The target is dihydroorotate dehydrogenase from Shewanella, possibly just one domain of it.

Target sequence (residues written without a prefix): MNTYGADWPEGAVIEMFGKRYKIAENLGRYGAVTSLEPNDDHFSARFFWEYGSDRAVLISTPNMPDGK

Starting antibody Fv (heavy chain H:, light chain L:, each numbered sequentially): VH: EVQLVESGGGLVQPGGSLRLSCAASGFTSDDDYIHWVRQAPGKGLEWVASILLDTGKTSYADSVKGRFTISADTSKNTAYLQMNSLRAEDTAVYYCARERPYRSGYIVELSGFDYWGQGTLVTVSS VL: DIQMTQSPSSLSASVGDRVTITCRASQSVFNDLAWYQQKPGKAPKLLIYSVSTLYSGVPSRFSGSRSGTDFTLTISSLQPEDFATYYCQQSGDSILRSTFGQGTKVEIK

Structure prediction before any mutation:
């Protein structure tokens, strides 16, 4: 594990800025996500998993809903 | 200044193989993507494959998946497209192109394919 | 996959004309839409990325805009060097995947 978030699988759920997202594509230091918020069906934001003192928080992974 | 030069095109029989090279001068960043885009005679552009130099992560168009492999050797500033099980419909000029995404705060934005080679012709014919 | 439908397939125009080319995406691509110019025997050349951002060195007569999933390239006053084929490109479903429109050939009237 060399880079924060780089090994998170597609389909993982993260939380960032108080909202939940599903990882559609993990490119290493950043990835594409889709929103899991109600009435927000937008596809494609691409977040760095870290920005300044902020970081995405892993919530769950596919087939391991507790983030285990 | 970035320049890209493709090589390795030629005439090949169906079922054959070719390896294309994309030699770059001036690119030095693992942040870059290298793309292969092809254009059949008289036709439009078709994306073929991409690689992120940072991680080696790749993607392929459905029409070539399982037959083509994109790779890169960053120590030589060169990307490759290994083409196997070639078919007549693979006949095209093959371009390599670069994309350097940019950072906008915590967001990554796409910048388009800003540098292209001149292309190399692959002809698949009996 | 997201499909890009480009129209018209070709058009004839005179120097000085305002030219409009449209791409429609089959679903949302957000801002991941670029435009390219290609002249015969040459590689494509980037004009616009992120819907409306002009690439360095591209003349200001080129502009891009959107309405929903319809994207428009406009040439405000066509110049002799603008006779070419134009393509839109999306990467909205994956940064590692692209789809090009089928192209629009702009010809001398």
């Amino acid at each position: 594990m060399n880079t924060y978030g780089a090994d998170w699988p597609e389909g993982a759920v993260i939380e960032m800025f108080g909202k939940r997202y599903k990882i559609a594509e993990n490119l290493g230091r950043y990835g594409a996500v889709t929103s899991l918020e109600p009435n927000d069906d937008h596809f494609s934001a691409r977040f760095f998993w870290e920005y300044g003192s902020d970081r995405a928080v892993l919530i769950s992974t596919p087939n391991m809903p507790d983030g285990k | 200044e970035v320049q890209l030069v493709e090589s390795g095109g030629g005439l090949v029989q169906p079922g054959g193989s070719l390896r294309l090279s994309c030699a770059a001068s001036g690119f030095t960043s693992d942040d870059d993507y290298i793309h292969w885009v092809r254009q059949a005679p008289g036709k439009g552009l078709e994306w073929v494959a991409s690689i992120l130099l940072d991680t080696g992560k790749t993607s392929y168009a459905d029409s070539v998946k399982g037959r083509f492999t994109i790779s890169a050797d960053t120590s030589k500033n060169t990307a490759y497209l290994q083409m196997n099980s070639l078919r007549a419909e693979d006949t095209a000029v093959y371009y390599c192109a670069r994309e350097r995404p940019y950072r906008s705060g915590y967001i990554v934005e796409l910048s388009g394919f800003d540098y292209w080679g001149q292309g190399t012709l692959v002809t698949v014919s009996s | 996959d997201i499909q890009m439908t480009q129209s018209p397939s070709s058009l004839s125009a005179s120097v000085g004309d305002r030219v409009t080319i449209t791409c429609r995406a089959s679903q949302s691509v957000f801002n991941d839409l670029a435009w390219y110019q290609q002249k015969p025997g040459k590689a494509p050349k980037l004009l616009i990325y992120s819907v409306s951002t002009l690439y360095s060195g591209v003349p200001s007569r080129f502009s891009g805009s959107r309405s929903g999933t319809d994207f428009t390239l406009t040439i405000s006053s066509l110049q002799p060097e603008d006779f070419a084929t134009y393509y839109c490109q999306q990467s909205g479903d994956s940064i590692l995947r692209s789809t090009f429109g089928q192209g629009t050939k702009v010809e001398i009237k």

All structures and outcomes here come from computer prediction, and none has been measured.

If we make H:P101V + L:V29K in the starting design, do we lose predicted affinity?

Result: No, we gain a great deal, and this candidate becomes the reference. In CDR-H3, valine packs against target Y30, which proline only grazed, while the CDR-L1 lysine just reaches S44. H:R103 gains a hydrogen bond to the E50 backbone, and H:Y106 reaches M16. Replacing the rigid proline may let the loop settle, though the two edits share the credit.

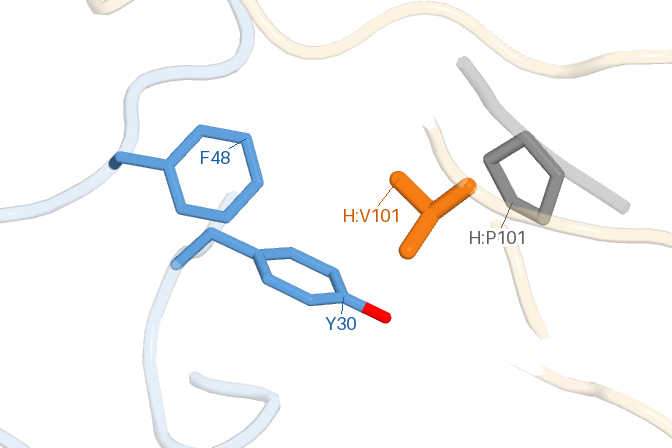
H:P101V beside target Y30 and F48, with the old side chain gray, the new one orange and target residues blue. In every panel, a dashed line is a polar contact in that particular model; only those that persist from model to model count as bonds in the text.

Is the antibody predicted to be a worse binder than the reference after H:D30S + L:K29N?

Result: No, it should bind about the same, so the reference stays. Serine in CDR-H1 skims R29 as aspartate did, and asparagine rests more closely on S44. Neither original charge appears essential.

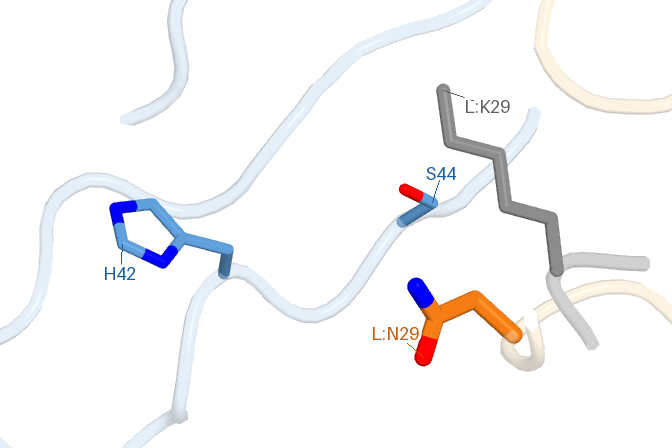
L:K29N beside target H42 and S44.

Is modelled binding impaired by H:D54E + H:Y106P?

Result: No, it's preserved in the model, and the reference is unchanged. Glutamate keeps the CDR-H2 salt bridge to R29. Proline in CDR-H3 gives up M16 and F47 but retains F17, Y51 and the backbone hydrogen bond with F48, which may be enough.

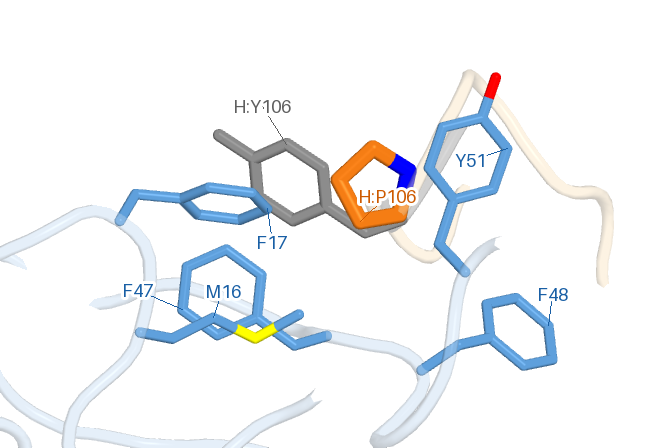
H:Y106P among target M16, F17, F47, F48 and Y51.

Does L:I95M cost us predicted affinity?

Result: No, predicted affinity rises, making this the new reference. The CDR-L3 residue keeps its backbone hydrogen bond to E25 and its packing on L27, Y30 and R46, and now also reaches G31. The longer, unbranched methionine probably fills the space that glycine leaves open.

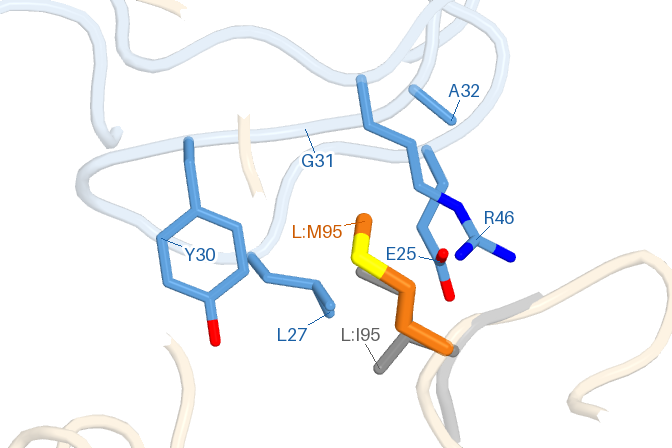
L:I95M among target E25, L27, Y30, G31 and R46.

Do we expect a worse binder after H:D30T?

Result: No, expected binding is about the same, and the edit is left behind. Aspartate only brushed R29, and threonine makes no lasting contact. As with serine earlier, this peripheral position seems to matter little.

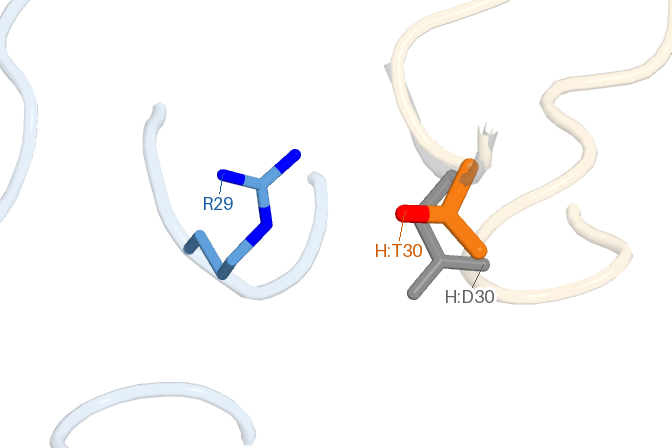
H:D30T near target R29.

Is computed binding impaired by H:L52I + H:L110V?

Result: Yes, severely in the prediction, so both edits are dropped. Isoleucine in CDR-H2 packs on L27 but no longer brushes Y30, and valine in CDR-H3 loses leucine's faint touch on R46. Elsewhere, L:M95 leaves G31 and H:R103 lies near the like-charged R29. Branching close to the backbone may disturb the loops, but neither edit can be singled out.

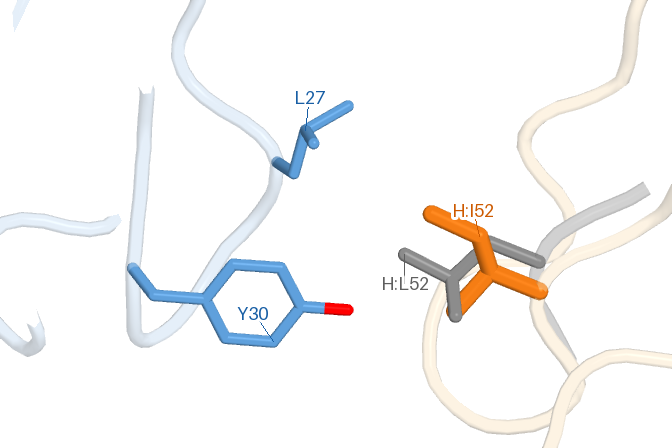
H:L52I beside target L27 and Y30.

If we make H:I107V + H:L110Y, does predicted affinity suffer?

Result: Yes, predicted affinity falls, and we keep the reference. Valine still packs on F47, tyrosine grazes Y30 and R46, and L:M95 even adds contacts. The contacts offer no clear explanation for the loss.

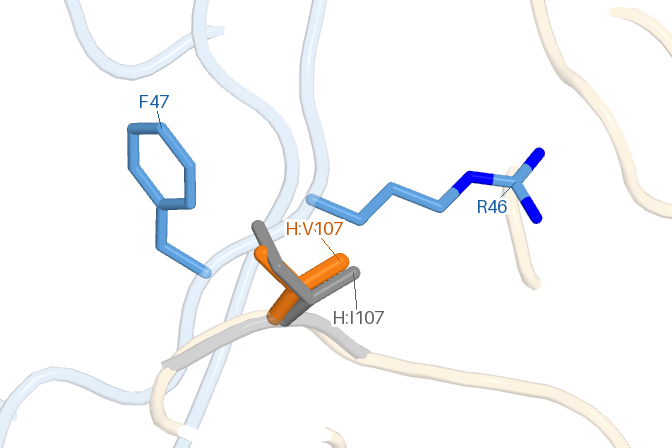
H:I107V beside target R46 and F47.

Does H:Y33R + L:L96M give a worse binder in the model?

Result: No, modelled binding is similar, and neither edit is adopted. Arginine in CDR-H1 keeps tyrosine's hydrogen bond to target Y30, and methionine in CDR-L3 covers L27 as leucine did. Each seems able to do its predecessor's job.

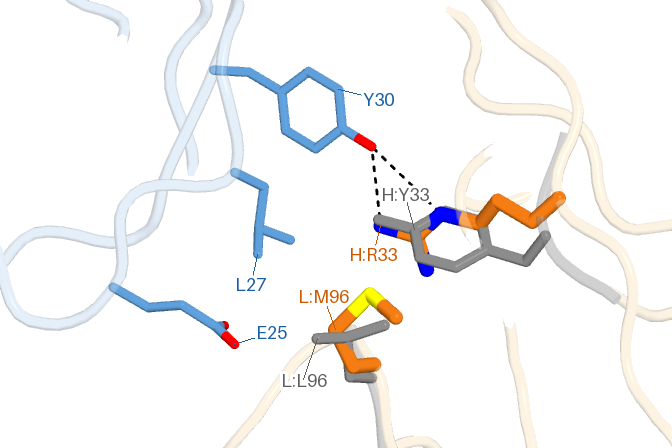
H:Y33R + L:L96M near target E25, L27 and Y30.

Is predicted binding impaired by H:R103Y?

Result: Yes, it's predicted to weaken, so arginine stays. Tyrosine still packs on F48 but loses the hydrogen bond to the E50 backbone, and L:M95 slips off G31. This CDR-H3 position appears to need arginine's long, flexible hydrogen-bond donor as well as packing.

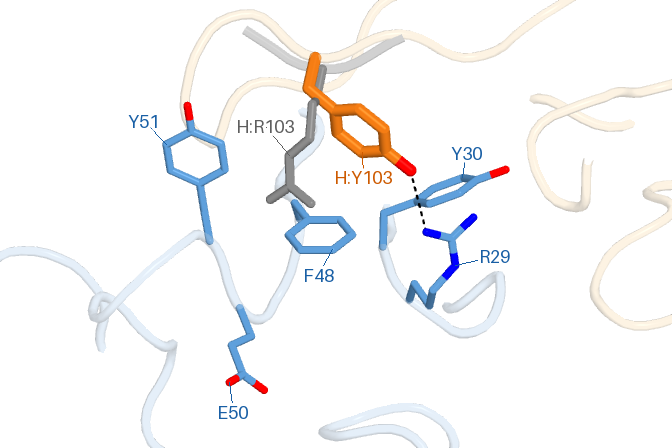
H:R103Y among target R29, Y30, F48, E50 and Y51.

Do we lose computed affinity with H:Y33I + L:F30Y?

Result: Yes, computed affinity drops, and the candidate is set aside. Isoleucine cannot hydrogen-bond to target Y30, and L:M95 again loses G31. The CDR-L1 ring packs on S44, A45 and R46 with or without a hydroxyl. The missing bond is the likelier cause, since arginine kept it and was tolerated.

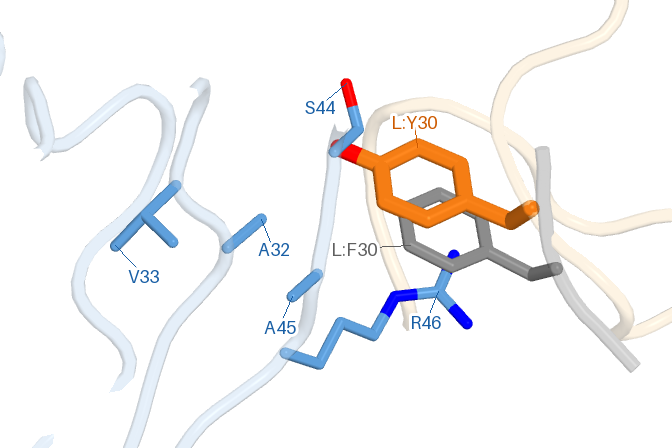
L:F30Y beside target S44, A45 and R46.

Is the antibody a worse predicted binder than the reference after H:Y106F + L:F30Y?

Result: No, it is predicted to bind better and becomes the reference. Phenylalanine keeps the packing on M16, F17, E50, Y51 and D54 and the backbone bond with F48, losing only a hydrogen bond to the target's D54 backbone. L:Y30 keeps the contacts of L:F30. A less polar ring may suit the largely hydrophobic patch around H:F106, but the contacts don't establish why the pair helps.

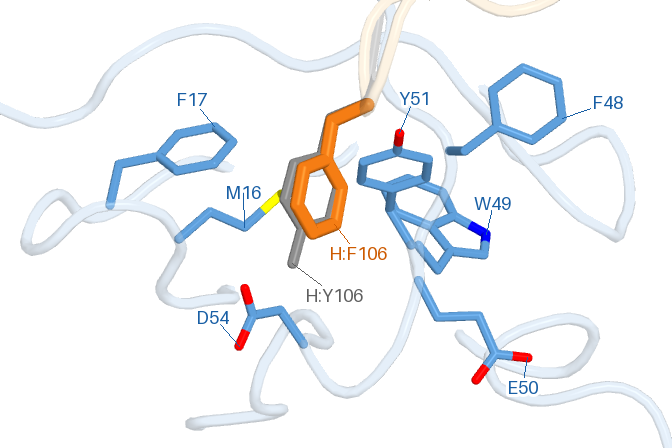
H:Y106F among target M16, F17, F48, E50, Y51 and D54.

Does H:G105A + L:S94A impair modelled binding?

Result: Yes, modelled binding is much weaker, and both edits are discarded. Alanine in CDR-H3 packs on Y51, where glycine only skimmed F48 and Y51, while alanine in CDR-L3 loses serine's hydrogen bond to E25. The lost bond, a less flexible heavy-chain loop, or both could be responsible.

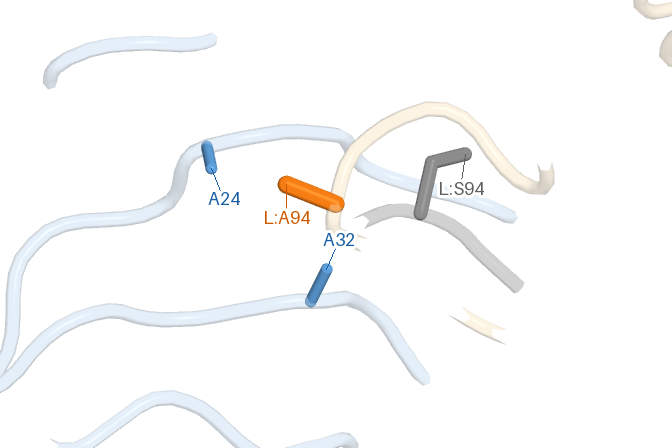
L:S94A near target A24 and A32, with the old binder laid onto the new pose.

If we make H:T55V + L:Y30F, do we give up predicted affinity?

Result: No, predicted affinity holds, and the reference stands. Valine in CDR-H2 packs more closely on L27 than threonine did, while H:K57 loses that contact. Phenylalanine still covers S44, A45 and R46. The light-chain hydroxyl thus looks dispensable, hinting that H:Y106F drove the earlier gain.

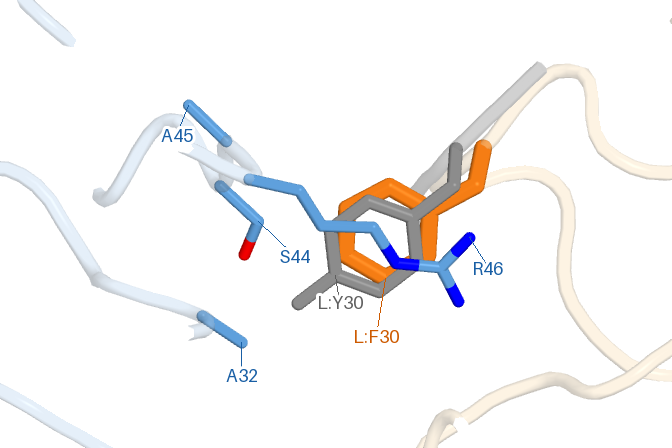
L:Y30F beside target A32, S44, A45 and R46.

Is a worse binder expected from H:D54E alone?

Result: No, it should bind much the same, so aspartate remains. Glutamate keeps the salt bridge and adds packing on R29. The negative charge seems to matter more than side-chain length.

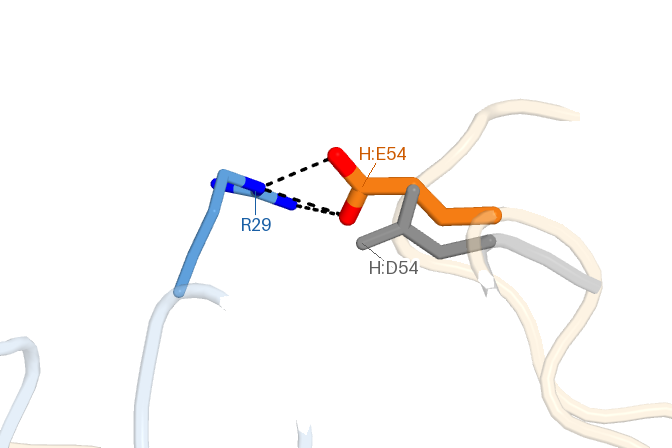
H:D54E beside target R29.

Is computed binding impaired by H:D31G + H:L52R?

Result: Yes, computed binding falls sharply, and neither edit is kept. Glycine removes the CDR-H1 salt bridge to R29, and the one from H:D54 also disappears. Arginine adds hydrogen bonds to Y30 and the L27 backbone, but these apparently cannot make up for leaving R29 without its acidic partners.

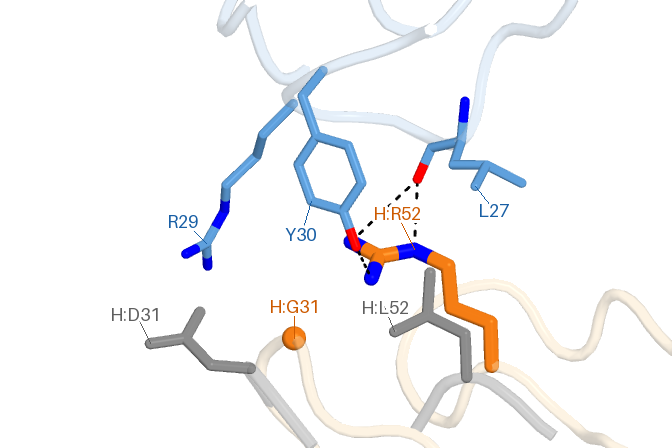
H:L52R + H:D31G near target L27, R29 and Y30.

Does H:Y102M lower predicted affinity?

Result: No, predicted affinity is maintained, and the reference keeps its place. Either side chain only grazes F48, so this CDR-H3 position probably contributes little directly. A new hydrogen bond from L:S91 to R46 brings no evident benefit.

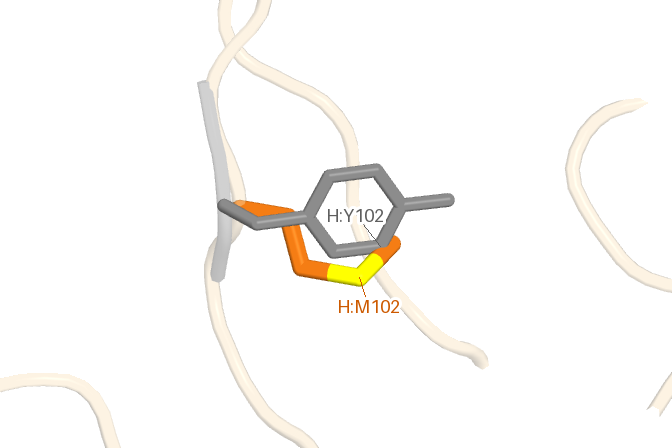
Close-up of H:Y102M, with no target residue near enough to be drawn.

Is the modelled antibody a worse binder after H:D31L + L:M95G?

Result: Yes, far worse in the model, so the candidate is dropped. Leucine trades the R29 salt bridge for packing on R29 and F48. Glycine loses all of methionine's contacts, and neighboring light-chain contacts rearrange around R46. Either loss could plausibly do the damage.

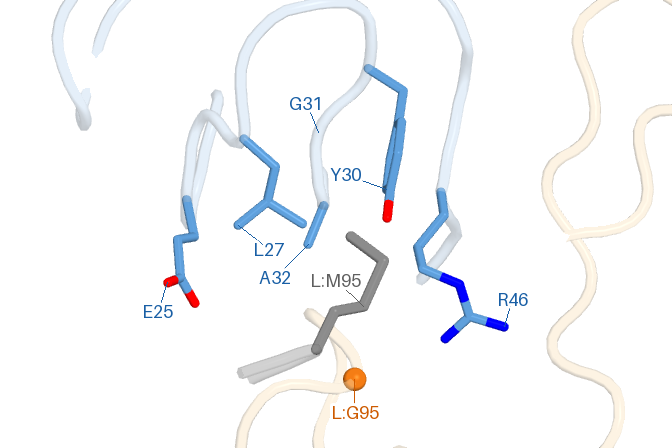
L:M95G among target E25, L27, Y30, G31 and R46.

Is predicted binding impaired by H:K57T + H:L110W?

Result: Yes, it's weaker in the prediction, and the reference stays. Threonine in CDR-H2 seems too short to keep lysine's hydrogen bond to the N26 backbone or its packing on L27. Tryptophan packs on R46, but L:G92 loses its backbone bond to that residue, perhaps through crowding.

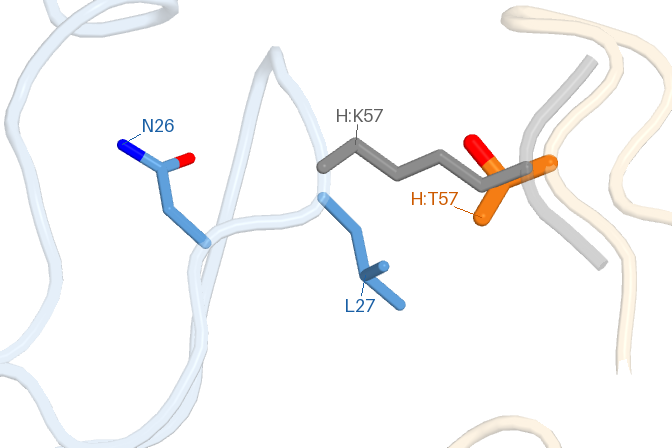
H:K57T beside target N26 and L27.

The best design carries H:P101V + H:Y106F + L:V29K + L:F30Y + L:I95M and is predicted to bind far better than the start, with a confidently modelled interface.

Final sequence: VH: EVQLVESGGGLVQPGGSLRLSCAASGFTSDDDYIHWVRQAPGKGLEWVASILLDTGKTSYADSVKGRFTISADTSKNTAYLQMNSLRAEDTAVYYCARERVYRSGFIVELSGFDYWGQGTLVTVSS VL: DIQMTQSPSSLSASVGDRVTITCRASQSKYNDLAWYQQKPGKAPKLLIYSVSTLYSGVPSRFSGSRSGTDFTLTISSLQPEDFATYYCQQSGDSMLRSTFGQGTKVEIK

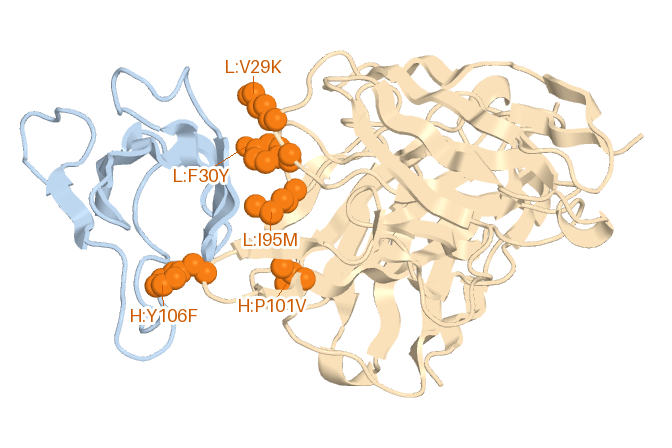
The final complex, with the target pale blue, the binder pale orange and side chains that differ from the start as orange spheres.

So what does this target want from a binder?

The predictions favor a hydrophobic CDR-H3 lying along the target's R46–F48 strand, held by backbone hydrogen bonds from H:F106 and H:V108. Valine at H:101 covers Y30, isoleucine at H:107 meets F47, and phenylalanine at H:106 sits against M16, F17 and Y51. On the light chain, they favor methionine at L:95 reaching G31, an aromatic ring at L:30 and a hydrophobic residue at L:96.

Around that core, the favored designs keep acids at H:31 and H:54 for R29, and at L:32 for R46. They also keep hydrogen-bonding side chains: tyrosine or arginine at H:33 for Y30, lysine at H:57 for N26, arginine at H:103 for E50, and serine at L:94 for E25. H:30 and H:102 appear tolerant.

The predictions argue against trading these polar contacts for packing, or shrinking L:95 to glycine. Every candidate that replaced H:L52, H:G105 or H:L110 also fared worse, though always alongside a second edit, so their individual roles remain uncertain.